A helical surface that mixes acidic side chains with exposed hydrophobic ones poses a double problem: a binder has to cover the greasy patches while giving nearby polar groups acceptable partners. Here the surface belongs to a WXG100 family type VII secretion target from Paenibacillus, and the binder is a helical miniprotein of 91 residues. All structures and outcomes are computed, and none has been checked by experiment.

Target sequence: MNIQEAFNQLLANRMDYIGEHILSEMDDFQRLNDECSGLFAMLNAEMSEEMNRLWLEYEDKVILIQGLAESTMYEQGIKDGVELSRILSK

Starting binder: MSVKEKIKIAKILLKVAEKIVAFLEEAVKTGNIDEKTIEEARESLTEVLKELSIILREISGYISRERYFKLKKALKEIKNKYLEILEKIKQ

Predicted complex (target, then binder):
Amino acid sequence: MNIQEAFNQLLANRMDYIGEHILSEMDDFQRLNDECSGLFAMLNAEMSEEMNRLWLEYEDKVILIQGLAESTMYEQGIKDGVELSRILSK
Amino acid sequence: MSVKEKIKIAKILLKVAEKIVAFLEEAVKTGNIDEKTIEEARESLTEVLKELSIILREISGYISRERYFKLKKALKEIKNKYLEILEKIKQ
């Protein structure tokens, strides 16, 4: 397994851990997620089959964008943490 | 209900949907199953697919992109097979 594949596995494992153990304990996150799920259920009940297909494609794109943002922020957070540690140890 | 329990339910529903699709594929291929039974299976599949969509939305914020798309891919494969079956029934 090359280093890029190893990083992708690390990221996936960390996102699963953060979601299950950190986000699931955040009241604001849970409330917003429940509101989004409720809105989706209402929209899905009224969507045509064609509109539902478009919505699912839109949702997939949003999740891909979120994934790129998450990996970028995670990597930058590591870099920032190292830099801050170097600054504070001066 | 925990995110882990919802993921397990989603996997169970995927397996149920796969079995219903397999039943429908055989029914269309053989022609030996009555229309009432086929219609009941189609209604059951529609309900299962609706439940899957809801559960996937509920857990999407709590799991990795990779896990989400593995589940979504399985769902899309089932929907594609169902669409193929529907085209055969139009004959």

Replacements are always in the binder. Each variant is made from the reference, the best design so far, and compared with it.

The first variant combines Y62K and R67Y. Y62, in helix 2, lies against target G19, L23, S24, F29 and N33, while R67, in helix 3, forms a salt bridge with target D16. Predicted affinity falls, and the starting design stays the reference. The binder can no longer be placed reliably, perhaps because lysine suits this partly hydrophobic patch poorly, although the lost arginine could also matter.

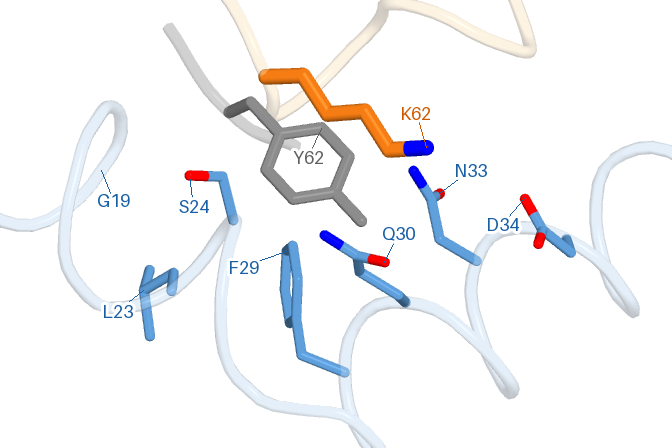
Y62K near target L23, F29 and N33, with the old side chain gray, the new one orange and target residues blue. Only one of the repeated predictions is pictured each time, with dashes for its possible hydrogen bonds; only those that persist from model to model count as bonds in the text.

Y62T changes the same tyrosine, alongside F69I in helix 3, where phenylalanine touches target D60, I63 and L64. The result is a predicted loss, again without a dependable binding geometry. Both new residues are smaller and branch at the beta carbon, which may cost both reach and helix stability.

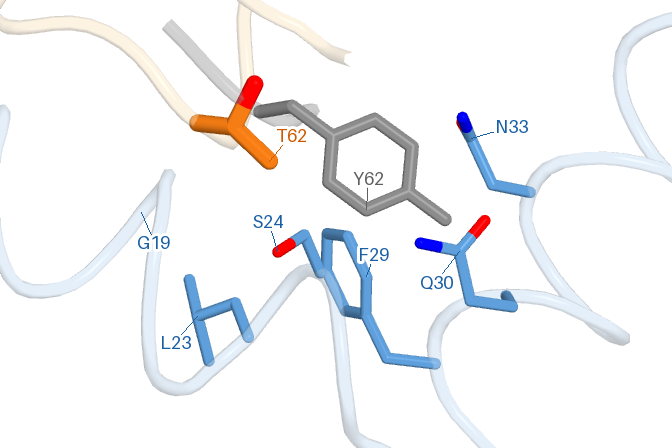
Y62T beside target G19, L23, S24 and F29.

Next come S53V and Y68F. S53 in helix 2 only grazes target F40, and Y68 in helix 3 rests on target I63. The pair is predicted to be tolerated, but is not kept. Valine meets F40 and phenylalanine touches target E59 and I63, so the tyrosine hydroxyl seems dispensable in this setting.

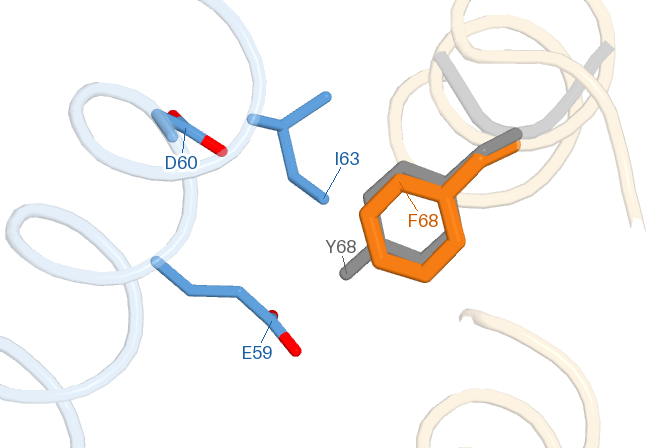
Y68F near target E59, D60 and I63.

I54N and R57H both lie in helix 2. I54 has no lasting target contact, whereas R57 touches target S37 and F40 and pairs with target E59. There is a large predicted gain, and this variant becomes the reference. N54 meets target A41 and hydrogen-bonds to target N44, H57 lies against target C36 and F40, and binder K50 gains a backbone hydrogen bond to N44. Closer fit and new polar links plausibly outweigh the salt bridges lost by binder positions 57 and 67, though the credit cannot be divided between the replacements.

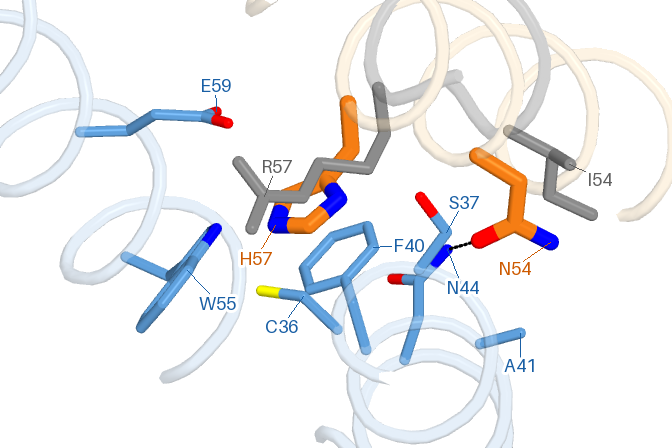
R57H and I54N with target C36, F40, A41 and N44.

Now consider E58K with K76Q. E58, in helix 2, makes a backbone hydrogen bond to target N33 and touches target S37, close to the like charge of target D34. K76, in helix 3, pairs with target D60. Predicted affinity falls sharply, and both are dropped. K58 keeps the backbone bond, but Q76 has no salt bridge, and binder K50 and N54 lose their links to target N44. Those losses probably outweigh any relief of repulsion.

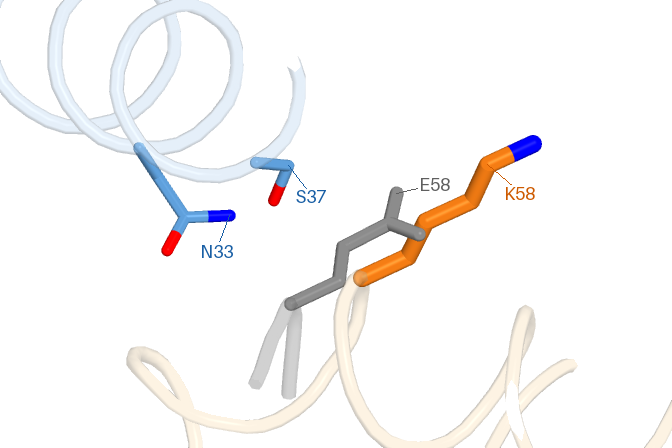
E58K next to target N33 and S37.

S64L and Y68A follow. The loop residue S64 touches target A12 and hydrogen-bonds to target D16 through side chain and backbone, while Y68 hydrogen-bonds to target E59 and covers I63. The combination is predicted to be severely damaging, and the reference stands. No trustworthy arrangement emerges, possibly because a polar anchor and an aromatic contact disappear together.

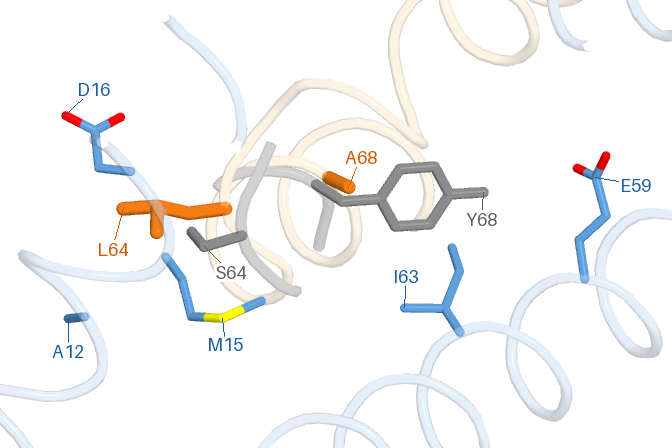
S64L and Y68A with target A12, D16, E59 and I63.

S64N changes that serine again, together with G61L at a helix 2 glycine that brushes target L23 and F29. Predicted affinity holds steady, so neither is adopted. L61 reaches F29, and N64 retains the hydrogen bonds to target D16, suggesting that an amide can stand in for the hydroxyl here.

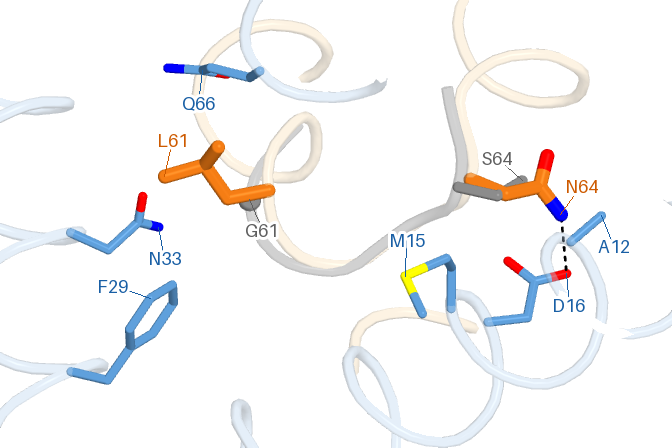
S64N and G61L near target D16 and F29.

E58Y replaces the glutamate near target D34, and K72H replaces a helix 3 lysine that touches target L56 and pairs with target E59 and D60. This variant is expected to enhance affinity and becomes the reference. Y58 keeps the target N33 and S37 contacts without the repulsion. H72 lies against target L56, E59 and I63, hydrogen-bonding to D60 and the L56 backbone. A compact polar ring may suit this mixed surface better than a flexible charge.

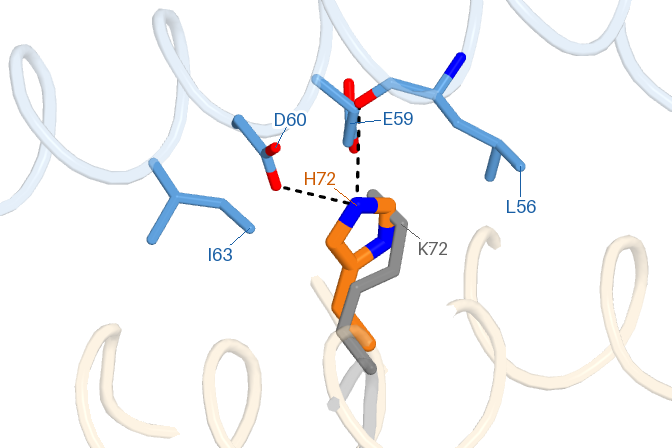
K72H among target L56, E59, D60 and I63.

Y58N and S64W alter the tyrosine on target S37 and the serine bonded to target D16. A predicted loss rules them out. N58 hydrogen-bonds to S37, and W64 spreads over target A12, M15 and G67 but keeps only the backbone bond to D16. Extra hydrophobic surface apparently fails to repay the lost hydroxyl bond, the lost ring at 58, or both.

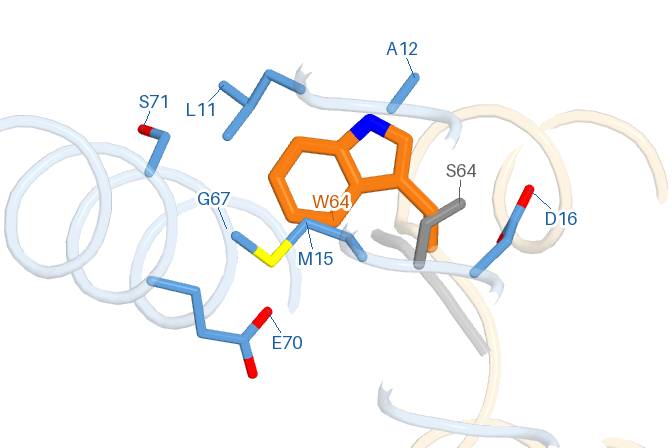
S64W near target A12, M15, D16 and G67.

Y58L and Y62I exchange the tyrosines flanking target N33 for aliphatic residues. They are expected to reduce affinity greatly and are discarded. The binder's placement becomes uncertain, hinting that hydrophobicity alone cannot replace the shape and polarity of both rings.

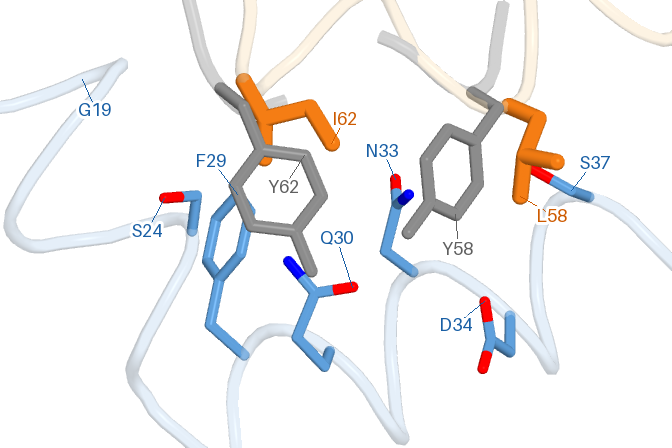
Y62I and Y58L with target F29, N33 and S37.

In the next variant, S53K changes a serine now touching target F40, and E66K a helix 3 glutamate touching target A12. Predicted affinity rises, and both enter the reference. K53 runs along target F40, N44 and W55 and hydrogen-bonds to N44 and N52, while K66 still just touches A12. Lysine offers a hydrocarbon stem for the rings and an amine for the amides, and the added positive charge may also suit this acidic target.

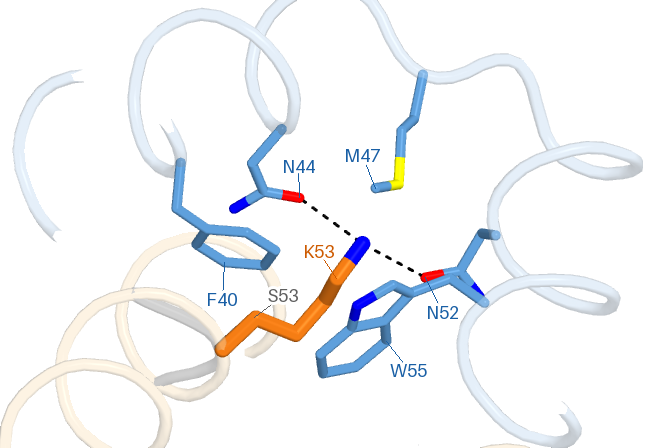
S53K beside target F40, N44, N52 and W55.

K53V replaces that lysine, and R67K an arginine currently paired with target E20. The pair is predicted to be damaging and is set aside. V53 keeps the nonpolar contacts but loses the hydrogen bonds to target N44 and N52, and K67 pairs with target D16 instead. This fits a role for the amine at 53, without isolating it.

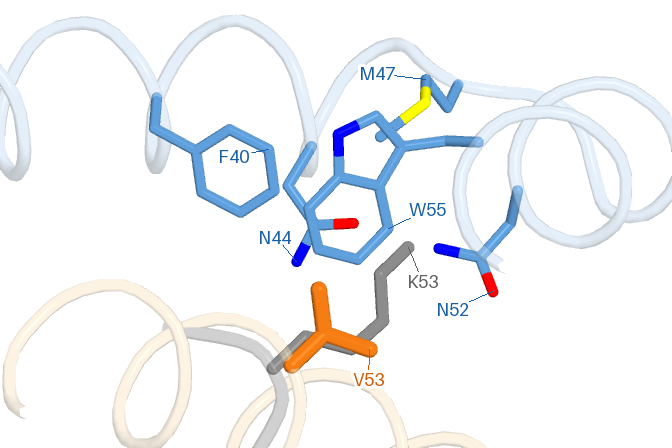
K53V with target F40, N44, N52 and W55.

Y62L and S64N change the tyrosine on the target L23 and F29 patch and the serine at target D16. A large predicted loss leaves the reference unchanged. L62 keeps target G19, L23 and F29 but misses S24 and N33, and binder Y58, R65 and H72 also shed contacts. Since N64 still bonds to D16 and was tolerated earlier, suspicion falls on the leucine or the combination.

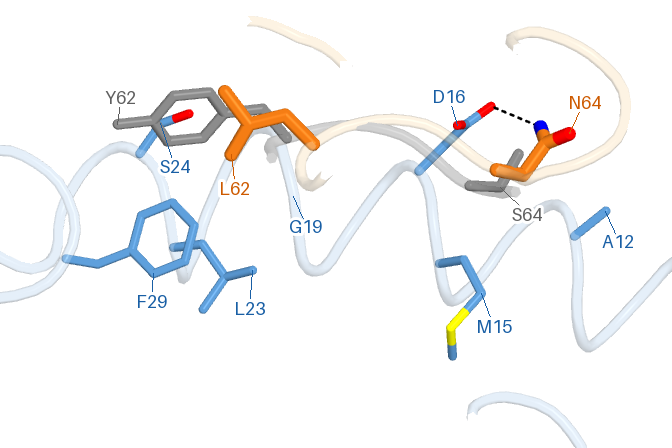
Y62L and S64N near target D16, G19, L23 and F29.

K66Y replaces the lysine at target A12, and H72R the histidine lying among target W55, L56, E59, D60 and I63. Predicted affinity drops, and neither is retained. Y66 finds no stable partner, while R72 forms a salt bridge with D60 but gives up W55, E59, I63 and the L56 backbone. At 72, fit seems to matter more than charge.

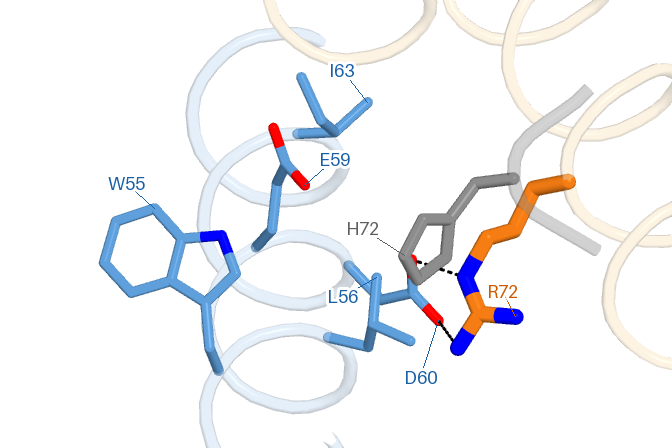
H72R among target W55, L56, D60 and I63.

H57F, at the histidine on target C36 and F40, is paired with Y62L, at the tyrosine spanning target G19 to N33. Predicted affinity is essentially unchanged, so the reference stays. F57 adds target S37, and L62 again misses S24 and N33. Leucine at 62 is therefore not always costly. Phenylalanine may compensate, but the contacts do not settle why the two Y62L variants differ.

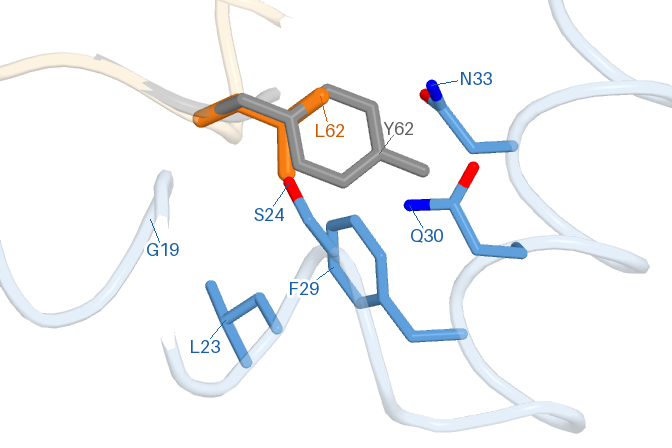
Y62L beside target G19, L23 and F29.

H57D changes the same histidine, and K76L a lysine paired with target E57 and D60. These are expected to reduce affinity and are not kept. D57 hydrogen-bonds to target N44 but sits near the like charge of target E59, binder K53 shifts toward E59, and L76 cannot form salt bridges. Both replacements probably worsen the charge match.

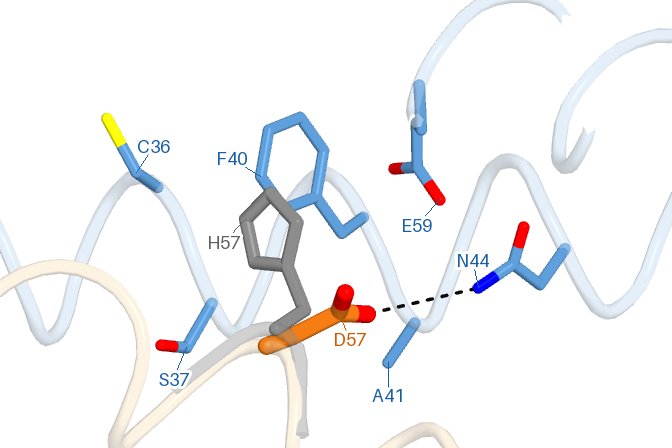
H57D near target F40, N44 and E59.

F69L and K73R both lie in helix 3, where F69 touches target I63 and K73 has no persistent partner. The pair is predicted to be advantageous and becomes the reference. L69 keeps the I63 contact, and R73 forms a salt bridge with target D60. Arginine's longer reach is a plausible explanation, although leucine may contribute.

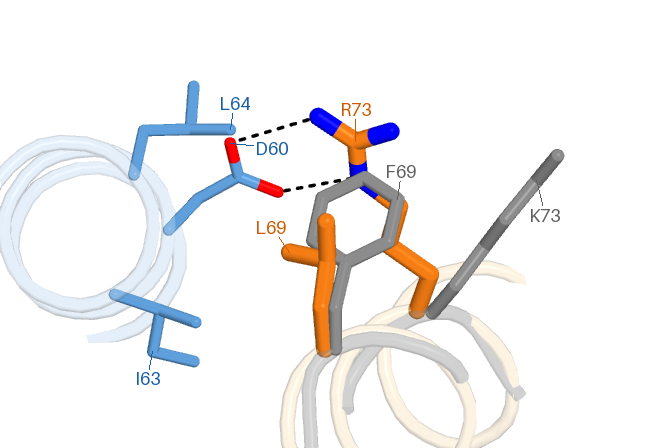
F69L and K73R with target D60, I63 and L64.

S60K changes a helix 2 serine with no regular target contact, while Y68A removes the ring on target E59 and I63. The variant is predicted to be neutral and is not adopted. K60 touches both residues and pairs with E59, and A68 still meets I63. Lysine may take over the tyrosine's job, which would explain why Y68A fares better here than beside S64L.

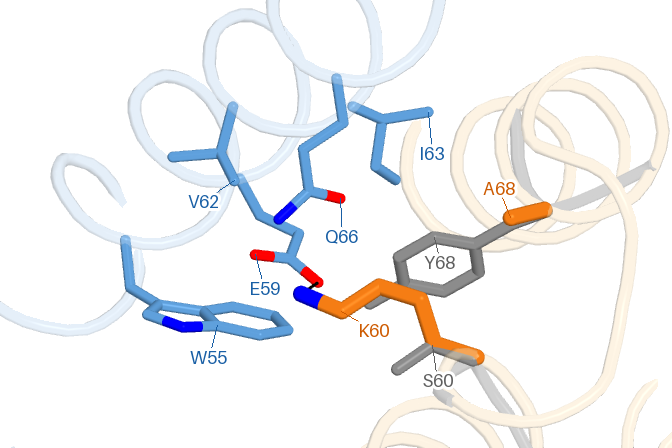
Y68A and S60K near target E59 and I63.

The best design overall carries S53K, I54N, R57H, E58Y, E66K, F69L, K72H and K73R. Its interface is modelled with confidence, and it shows a large predicted gain over the start.

Final binder: MSVKEKIKIAKILLKVAEKIVAFLEEAVKTGNIDEKTIEEARESLTEVLKELKNILHYISGYISRKRYLKLHRALKEIKNKYLEILEKIKQ

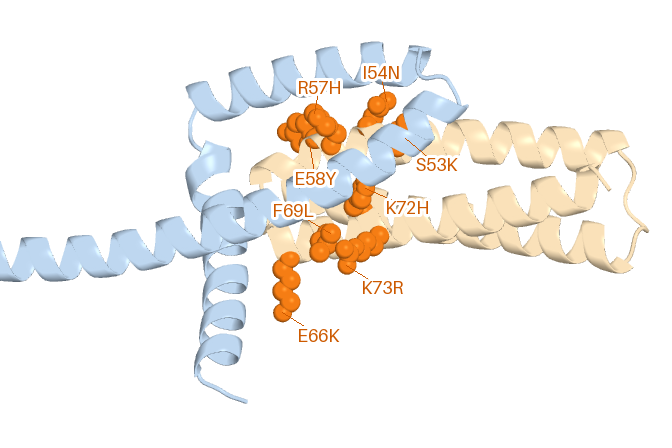
The whole final complex, with the target pale blue, the binder pale orange and side chains that differ from the start as orange spheres.

The predictions favor a binder that pairs close packing with polar links, though every preference is inferred from paired replacements. In helix 2, they favor a long donor such as K53 and an amide at 54 around target N44, a ring at 57 against target C36 and F40, and tyrosines at 58 and 62, the latter covering target L23 and F29. Loop position 64 does best with a small polar side chain for target D16. In helix 3, they favor H72 between target L56 and I63, a modest hydrophobe at 69, and positive charges at 73 and 76 for target E57 and D60, with Y68 or perhaps K60 attending to target E59. They argue against acids at 57 and 58, lysine or beta-branched residues at 62, bulky hydrophobes at 64, and loss of the charge at 76.